# A nanobody against a TetR-like domain

The target is a TetR-like C-terminal domain-containing protein from Catenibacterium sp., possibly just one domain of it. The site is mostly helical, mixes aromatic and charged side chains, and includes some loop residues.

Target: MNEFDEDMSIDFKSSLTQTLNSLKKYETFVEQACLIDGQNSLKEHMLYHCIAFDLKWHEHCIGEPLSKELKFATLYHTNASHSMVLQWILDGMKEPIDELVDNINHMRYLGLKDLLKDHSPYR

Starting nanobody: EVQLVESGGGLVQAGGSLRLSCAASGSTVSTYPMGWYRQAPGKQRVVVASIFSSGKTRYSNSVKGRFTISRDNAKNTVYLQMNSLKPEDTAVYYCWLFKGYFRDYWGQGTQVTVSS

Modelled complex:
């Protein structure tokens, strides 16, 4: 039984779920703020923080500094996940949070399994 | 809000041992991933040891077999037991706690110096 993979997947899913629930709690503000474009916008600040977090998260999972390739792959998936969350916000937050979290987790699993190998936090 | 306070650093001779503590307030240590990072002079801060919400652990290759991360839920504290210390382990050691996106926290750091 691979308890490590299950445990790390729970940590990621619960973190993202908590974040999406917080966004939904402030739905009207978040929707309006995400219509604003440009530097220092809410959506730009969210992307920056998600990038910083995902880099640390993958480093935490593998126990080593990230290779150049893994840094790129991390940024790639962070941007994709951020874009999907932004679309969810602007569409009125209608899709169930658990479904969105599961889909993001699964896409990261498929896209990162060869780079993260035994250390992947996604299933 | 959440505060992390590291302690237990100091000067120790190579081959010696040291135990770092990270006392948390504003959050429980038992339900969140936590870790120890270190930053040597002139270098980037890098992960040393990780503990996940389940209690499972992971270590960098440079410290496997010598360092142990653990937690004491009653004291709301995470530890790093460092054995067989080498001069290369000299660094400021930081505690990190992750509650979610936009909610990660760092301690102020504690200096560990290993003399030859």

Each chain is numbered sequentially, without an antibody numbering scheme. All structures and binding outcomes here are computed predictions, and none has been measured. Each candidate adds mutations to the template, the best design so far, and is compared with it.

## The edges of the site

Following S54L/R58Q/D104E, the complex shows improved predicted binding, and this candidate becomes the template. In CDR2, L54 trades serine's hydrogen bond to target D7 for a backbone one, and its neighbors add more. Q58 keeps arginine's bonds to target H119 and the C61 backbone, but packs against I62 instead of F4 and C61. In CDR3, the longer E104 forms a salt bridge with target K56, which aspartate only grazed. The credit cannot be divided among them.

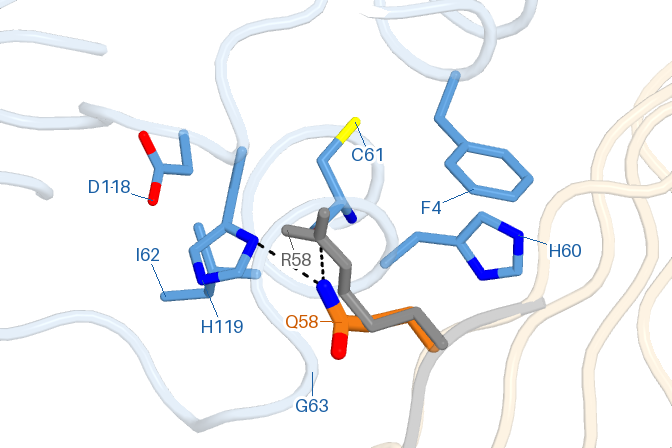
R58Q near target C61, I62 and H119, with the old side chain gray, the new one orange and target residues blue. Only one of the repeated predictions is pictured each time, with dashes for its possible hydrogen bonds; the discussion ignores those that don't recur across predictions.

If G100S were made, binding would probably improve, so it joins the template. Glycine at this CDR3 position only brushes target S15 and T19, whereas serine rests against S15, and binder Y101 gains a hydrogen bond to target R108. A side chain may help by steadying the loop.

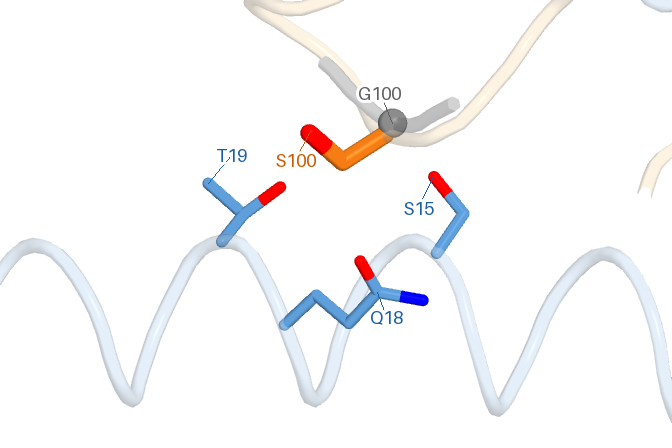
G100S beside target S15, Q18 and T19.

## Around target W57 and H60

The thing to know about P33G/F98L is that it greatly weakens the predicted interaction. CDR1's P33 lies against target D11 and W57, contacts that glycine loses. In CDR3, L98 keeps target F53 and W57 but exchanges S15 for H60. The binder shifts, losing hydrogen bonds to target E59 and H60, perhaps because the two rings helped seat it.

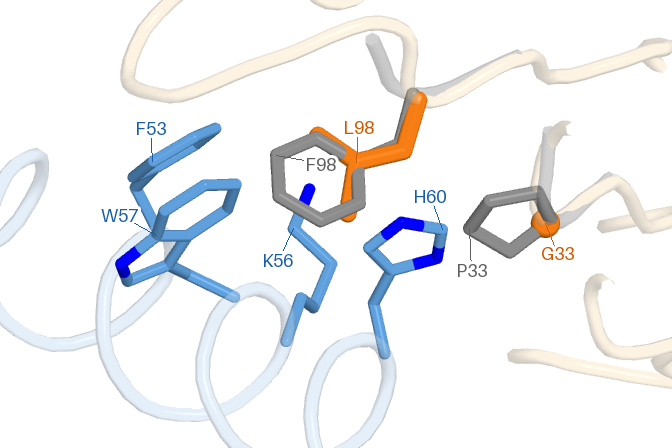
F98L and P33G near target F53, W57 and H60, with the old binder laid onto the new pose.

Binding is next modelled for G35S/S100D, which helps and is carried forward. In CDR1, serine hydrogen-bonds to target H60, which glycine hardly reached. D100 adds target Q18 to its S15 contact, and framework Y37 gains a bond to target E59. Small polar side chains seem to suit these polar neighbors, though neither mutation is tested alone.

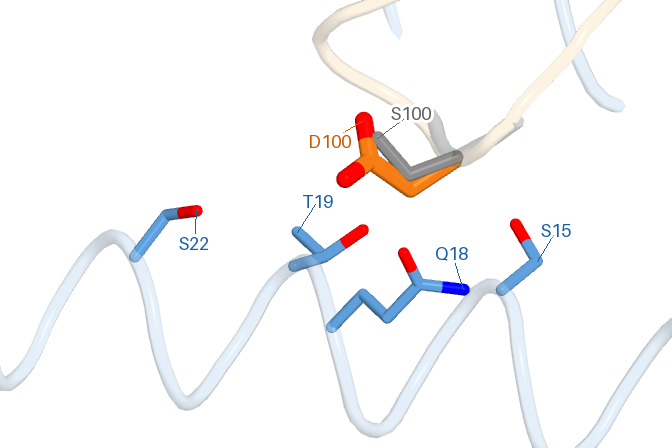
S100D beside target S15, Q18 and T19.

The short version for F52L: likely worse binding. The CDR2 phenylalanine spreads across target D7, M8, D11, W57, H60 and C61, while leucine retains only H60. Being hydrophobic is apparently not enough, and the broad, flat ring seems to matter.

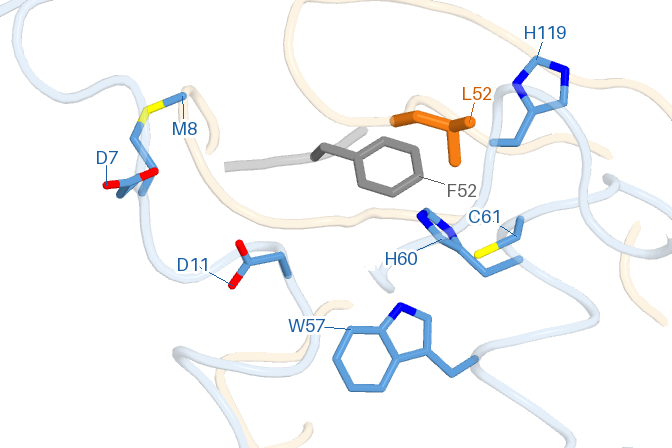
F52L among target M8, W57, H60 and C61.

When P33F/F52Y/F102Y is introduced into the template, predicted binding declines sharply, and no reliable pose emerges. A bulky ring replaces the proline against target D11. Hydroxyls are added to F52 and to CDR3's F102, which lies on target T19, S22 and L23. Crowding or a buried hydroxyl could be responsible, but without a pose the cause stays open.

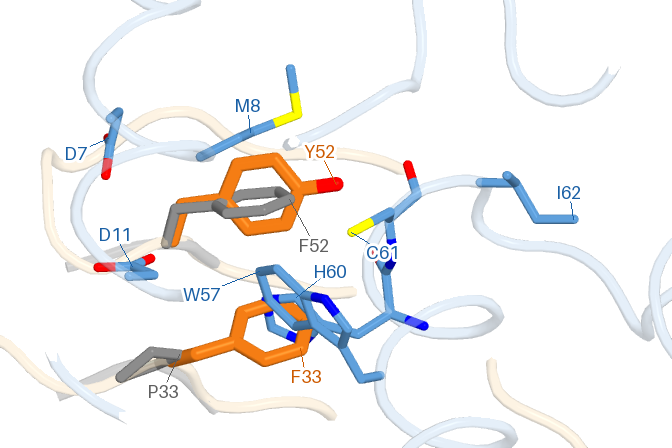
F52Y and P33F near target D11, W57 and H60, with the variant laid onto the earlier pose.

## The CDR2 and CDR3 loops

Following F52H/Y101I, predicted binding is severely impaired, with no trustworthy pose. In the template, Y101 nestles among target L16, T19, C50, F53 and D54, hydrogen-bonding to D54 and, through its backbone, to T19 and H49. Isoleucine has neither ring nor hydroxyl, while histidine makes position 52 smaller and more polar. Either could be costly.

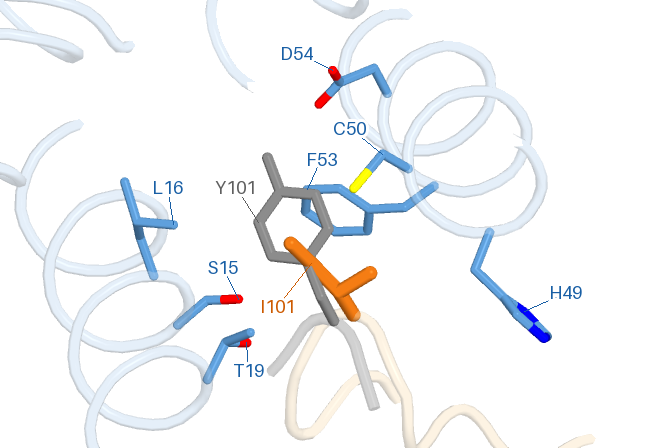
Y101I among target L16, T19, C50, F53 and D54.

If K56G/D100G/Y101F were made, binding would probably be badly compromised, and the model cannot place the binder confidently. The glycines remove the binder side chains lying on target F4, D7 and M8 and on S15 and Q18, and may loosen both loops. Phenylalanine lacks the hydroxyl that can bond to target D54, but that loss is not isolated.

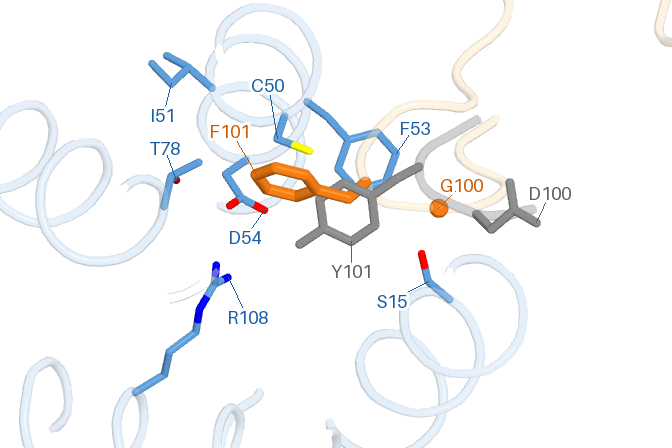
Y101F and D100G near target S15, F53 and D54, with the variant laid onto the earlier pose.

The thing to know about K56P is that it alone greatly weakens the predicted interaction, leaving no dependable pose. Binder K56 lays its long side chain on target F4, D7 and M8 and makes a backbone hydrogen bond to D7. Proline is short, has no backbone NH to donate and may distort the CDR2 turn.

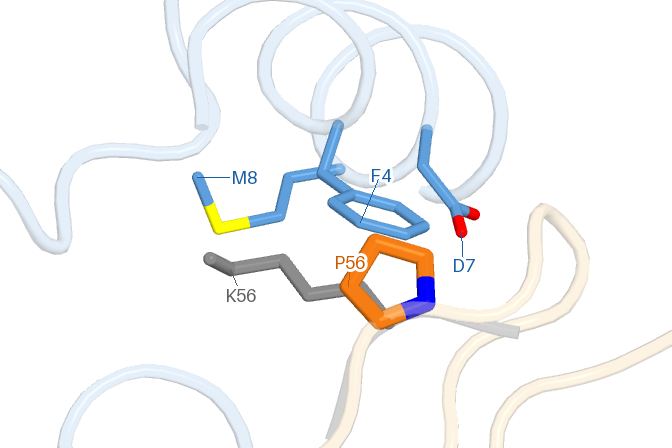
K56P beside target F4, D7 and M8, with the variant laid onto the earlier pose.

Binding is computed for L54S/Q58G, which hurts it greatly. Glycine gives up glutamine's hold on target C61, I62 and H119. S54 still touches target D7, but backbone bonds to D7 from binder positions 53 to 55 disappear. CDR2 thus appears to loosen in separate places.

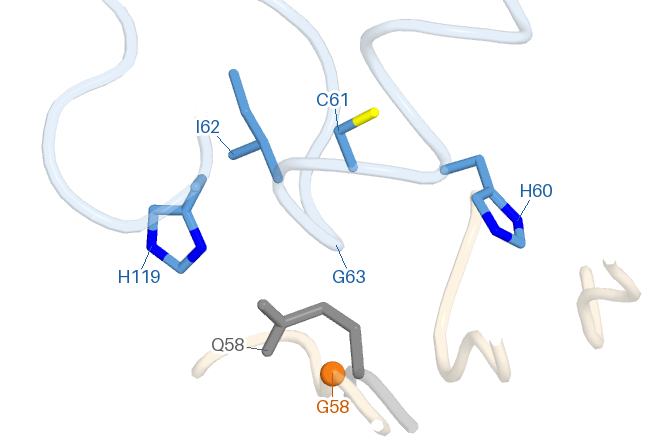
Q58G near target C61, I62 and H119.

The short version for D100E/Y101K: likely far worse binding, with no credible pose. Glutamate lengthens the side chain beside target S15 and Q18. Lysine might in principle pair with target D54, but it puts a flexible, charged chain where a ring met L16, C50 and F53, probably a poor exchange.

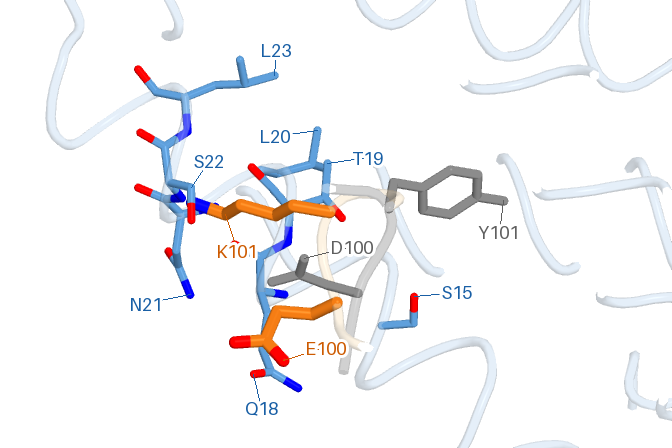
Y101K and D100E near target S15, Q18 and T19, with the variant laid onto the earlier pose.

When D100E/Y101F/E104L enters the template, predicted binding falls steeply, and the pose is again unresolved. Besides lengthening residue 100, this removes the groups that bond to target D54 and K56. Keeping a ring at 101 is not sufficient in this combination.

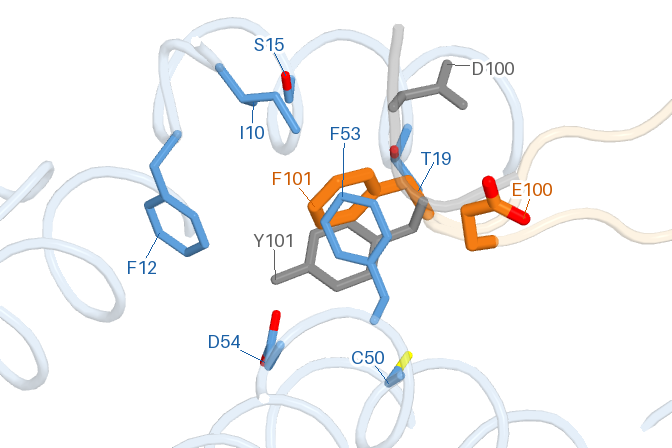
Y101F and D100E near target S15, F53 and D54.

## The face around target F53

Following F98M, the complex shows impaired predicted binding. Methionine touches target F53 and W57 just as phenylalanine does, so those contacts do not explain the decline. Binder W96 does lose target F53, hinting that a rigid ring organizes this aromatic cluster better.

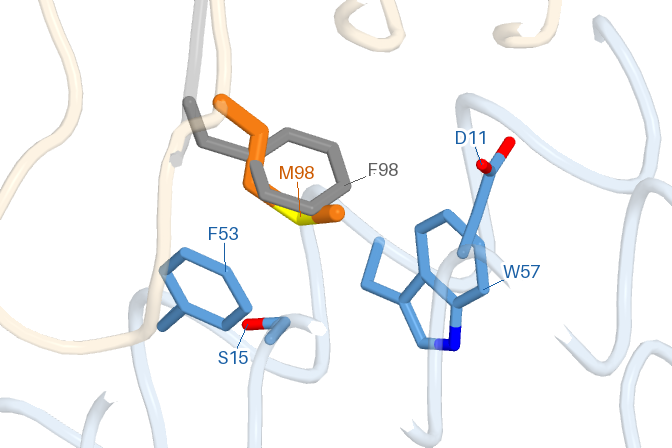
F98M beside target F53 and W57.

If W96E were made, binding would probably suffer greatly. The CDR3 tryptophan covers target F53 and K56. Glutamate makes a salt bridge with that lysine but loses F53, and the binder adopts a different pose. A charge pair seems a poor substitute for the large ring.

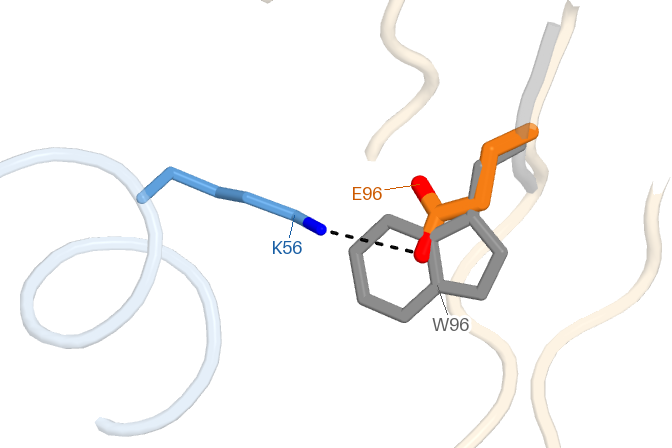
W96E beside target K56, with the old binder laid onto the new pose.

The thing to know about D100S/Y101E is that it greatly weakens the predicted interaction. Serine retains target Q18 but not S15. Glutamate still touches target C50 and F53, but loses L16, T19 and tyrosine's hydrogen bonds. Serine served in an earlier template, so suspicion falls on placing an acid in a partly hydrophobic pocket near target D54.

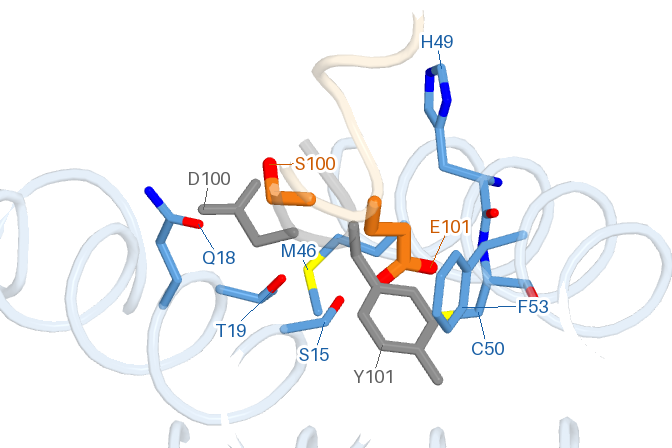
Y101E and D100S near target Q18, C50 and F53.

## Polar contacts across the site

Binding is modelled for L54S/D100G/R103S, which hurts it. CDR3's S103 preserves arginine's hydrogen bond to target Q18, but G100 only skims the surface, and S54 has no stable contact. CDR2 again loses backbone bonds to target D7, suggesting that leucine helps hold that turn in place.

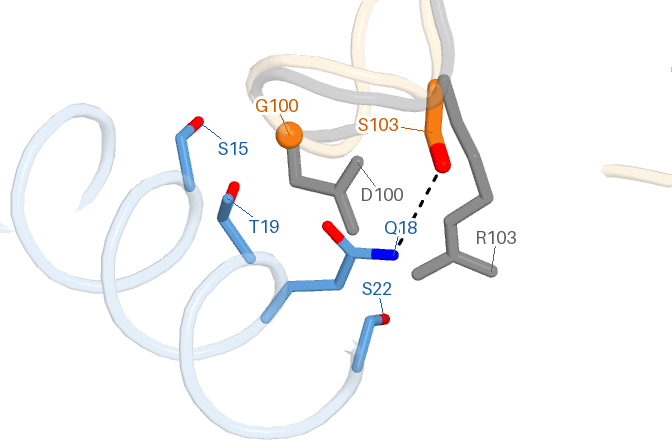
D100G and R103S near target S15, Q18 and T19.

The short version for S50T: likely far worse binding. Serine in CDR2 hydrogen-bonds to the backbone of target H60, whereas threonine bonds to that histidine differently. Binder Y37, F52 and W96 lose contacts with target E59, D11 and F53, respectively. The extra methyl may nudge a tight fit, though the contacts only partly explain so large a drop.

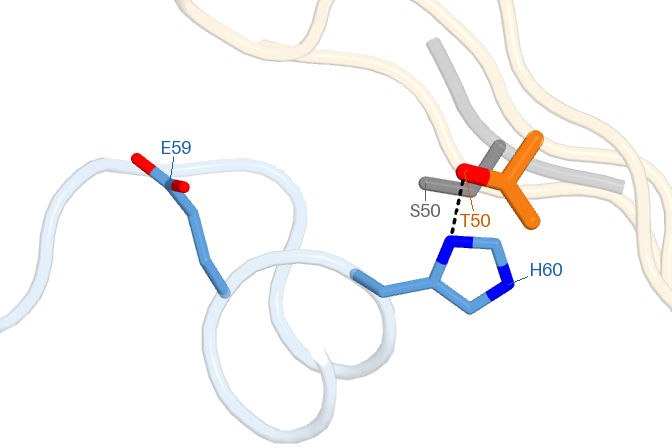
S50T beside target E59 and H60.

When S35R/Y59E/Y101G is introduced, predicted binding declines sharply, without a convincing pose. Arginine puts bulk where serine bonds to target H60, and glycine removes the ring lying against target C50 and F53. CDR2's Y59 only grazes target G63, so the other mutations are likelier causes.

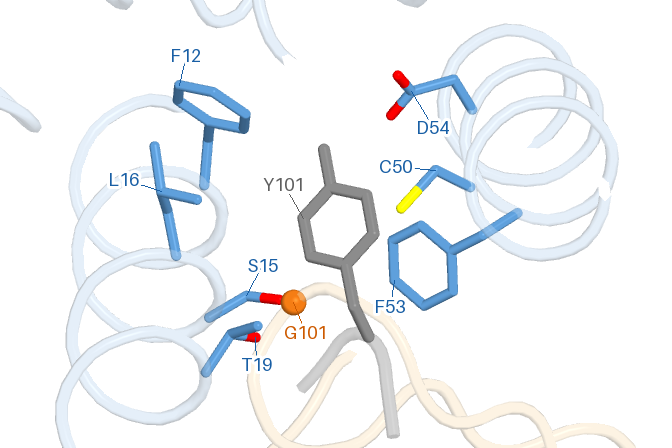
Y101G near target C50, F53 and D54, with the variant laid onto the earlier pose.

## What the target wants

The best design carries G35S/S54L/R58Q/G100D/D104E. It is predicted to bind far better than the starting nanobody, with a confidently modelled interface.

Final nanobody: EVQLVESGGGLVQAGGSLRLSCAASGSTVSTYPMSWYRQAPGKQRVVVASIFSLGKTQYSNSVKGRFTISRDNAKNTVYLQMNSLKPEDTAVYYCWLFKDYFREYWGQGTQVTVSS

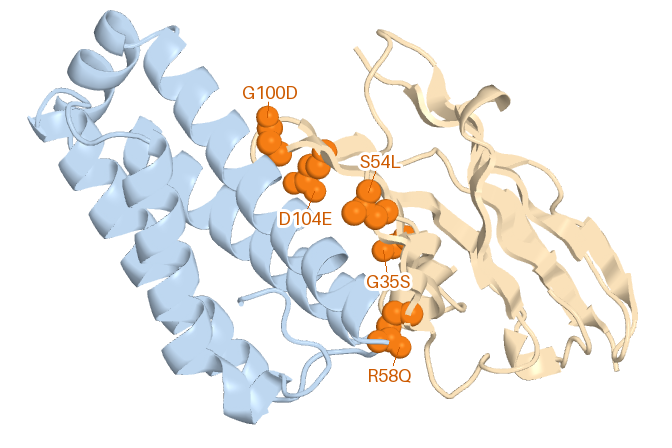
The final complex, with the target pale blue, the binder pale orange and side chains that differ from the start as orange spheres.

The predictions favor an aromatic core: binder F52 across target M8, W57 and H60, and W96 and F98 against target F53. They also favor Y101 reaching target D54, since every candidate replacing it fares far worse, although each carries other mutations too.

Around that core, they favor small serines at binder positions 35 and 50 beside target H60, and a CDR2 turn with L54 and K56 whose backbone grips target D7. Q58 bonding to target C61 and H119, a short polar residue at 100, and E104 paired with target K56 complete the preferred surface.

They argue against trading the core rings for aliphatic or charged side chains, adding bulk at 50, placing proline at 56, or stripping contacting loop residues down to glycine.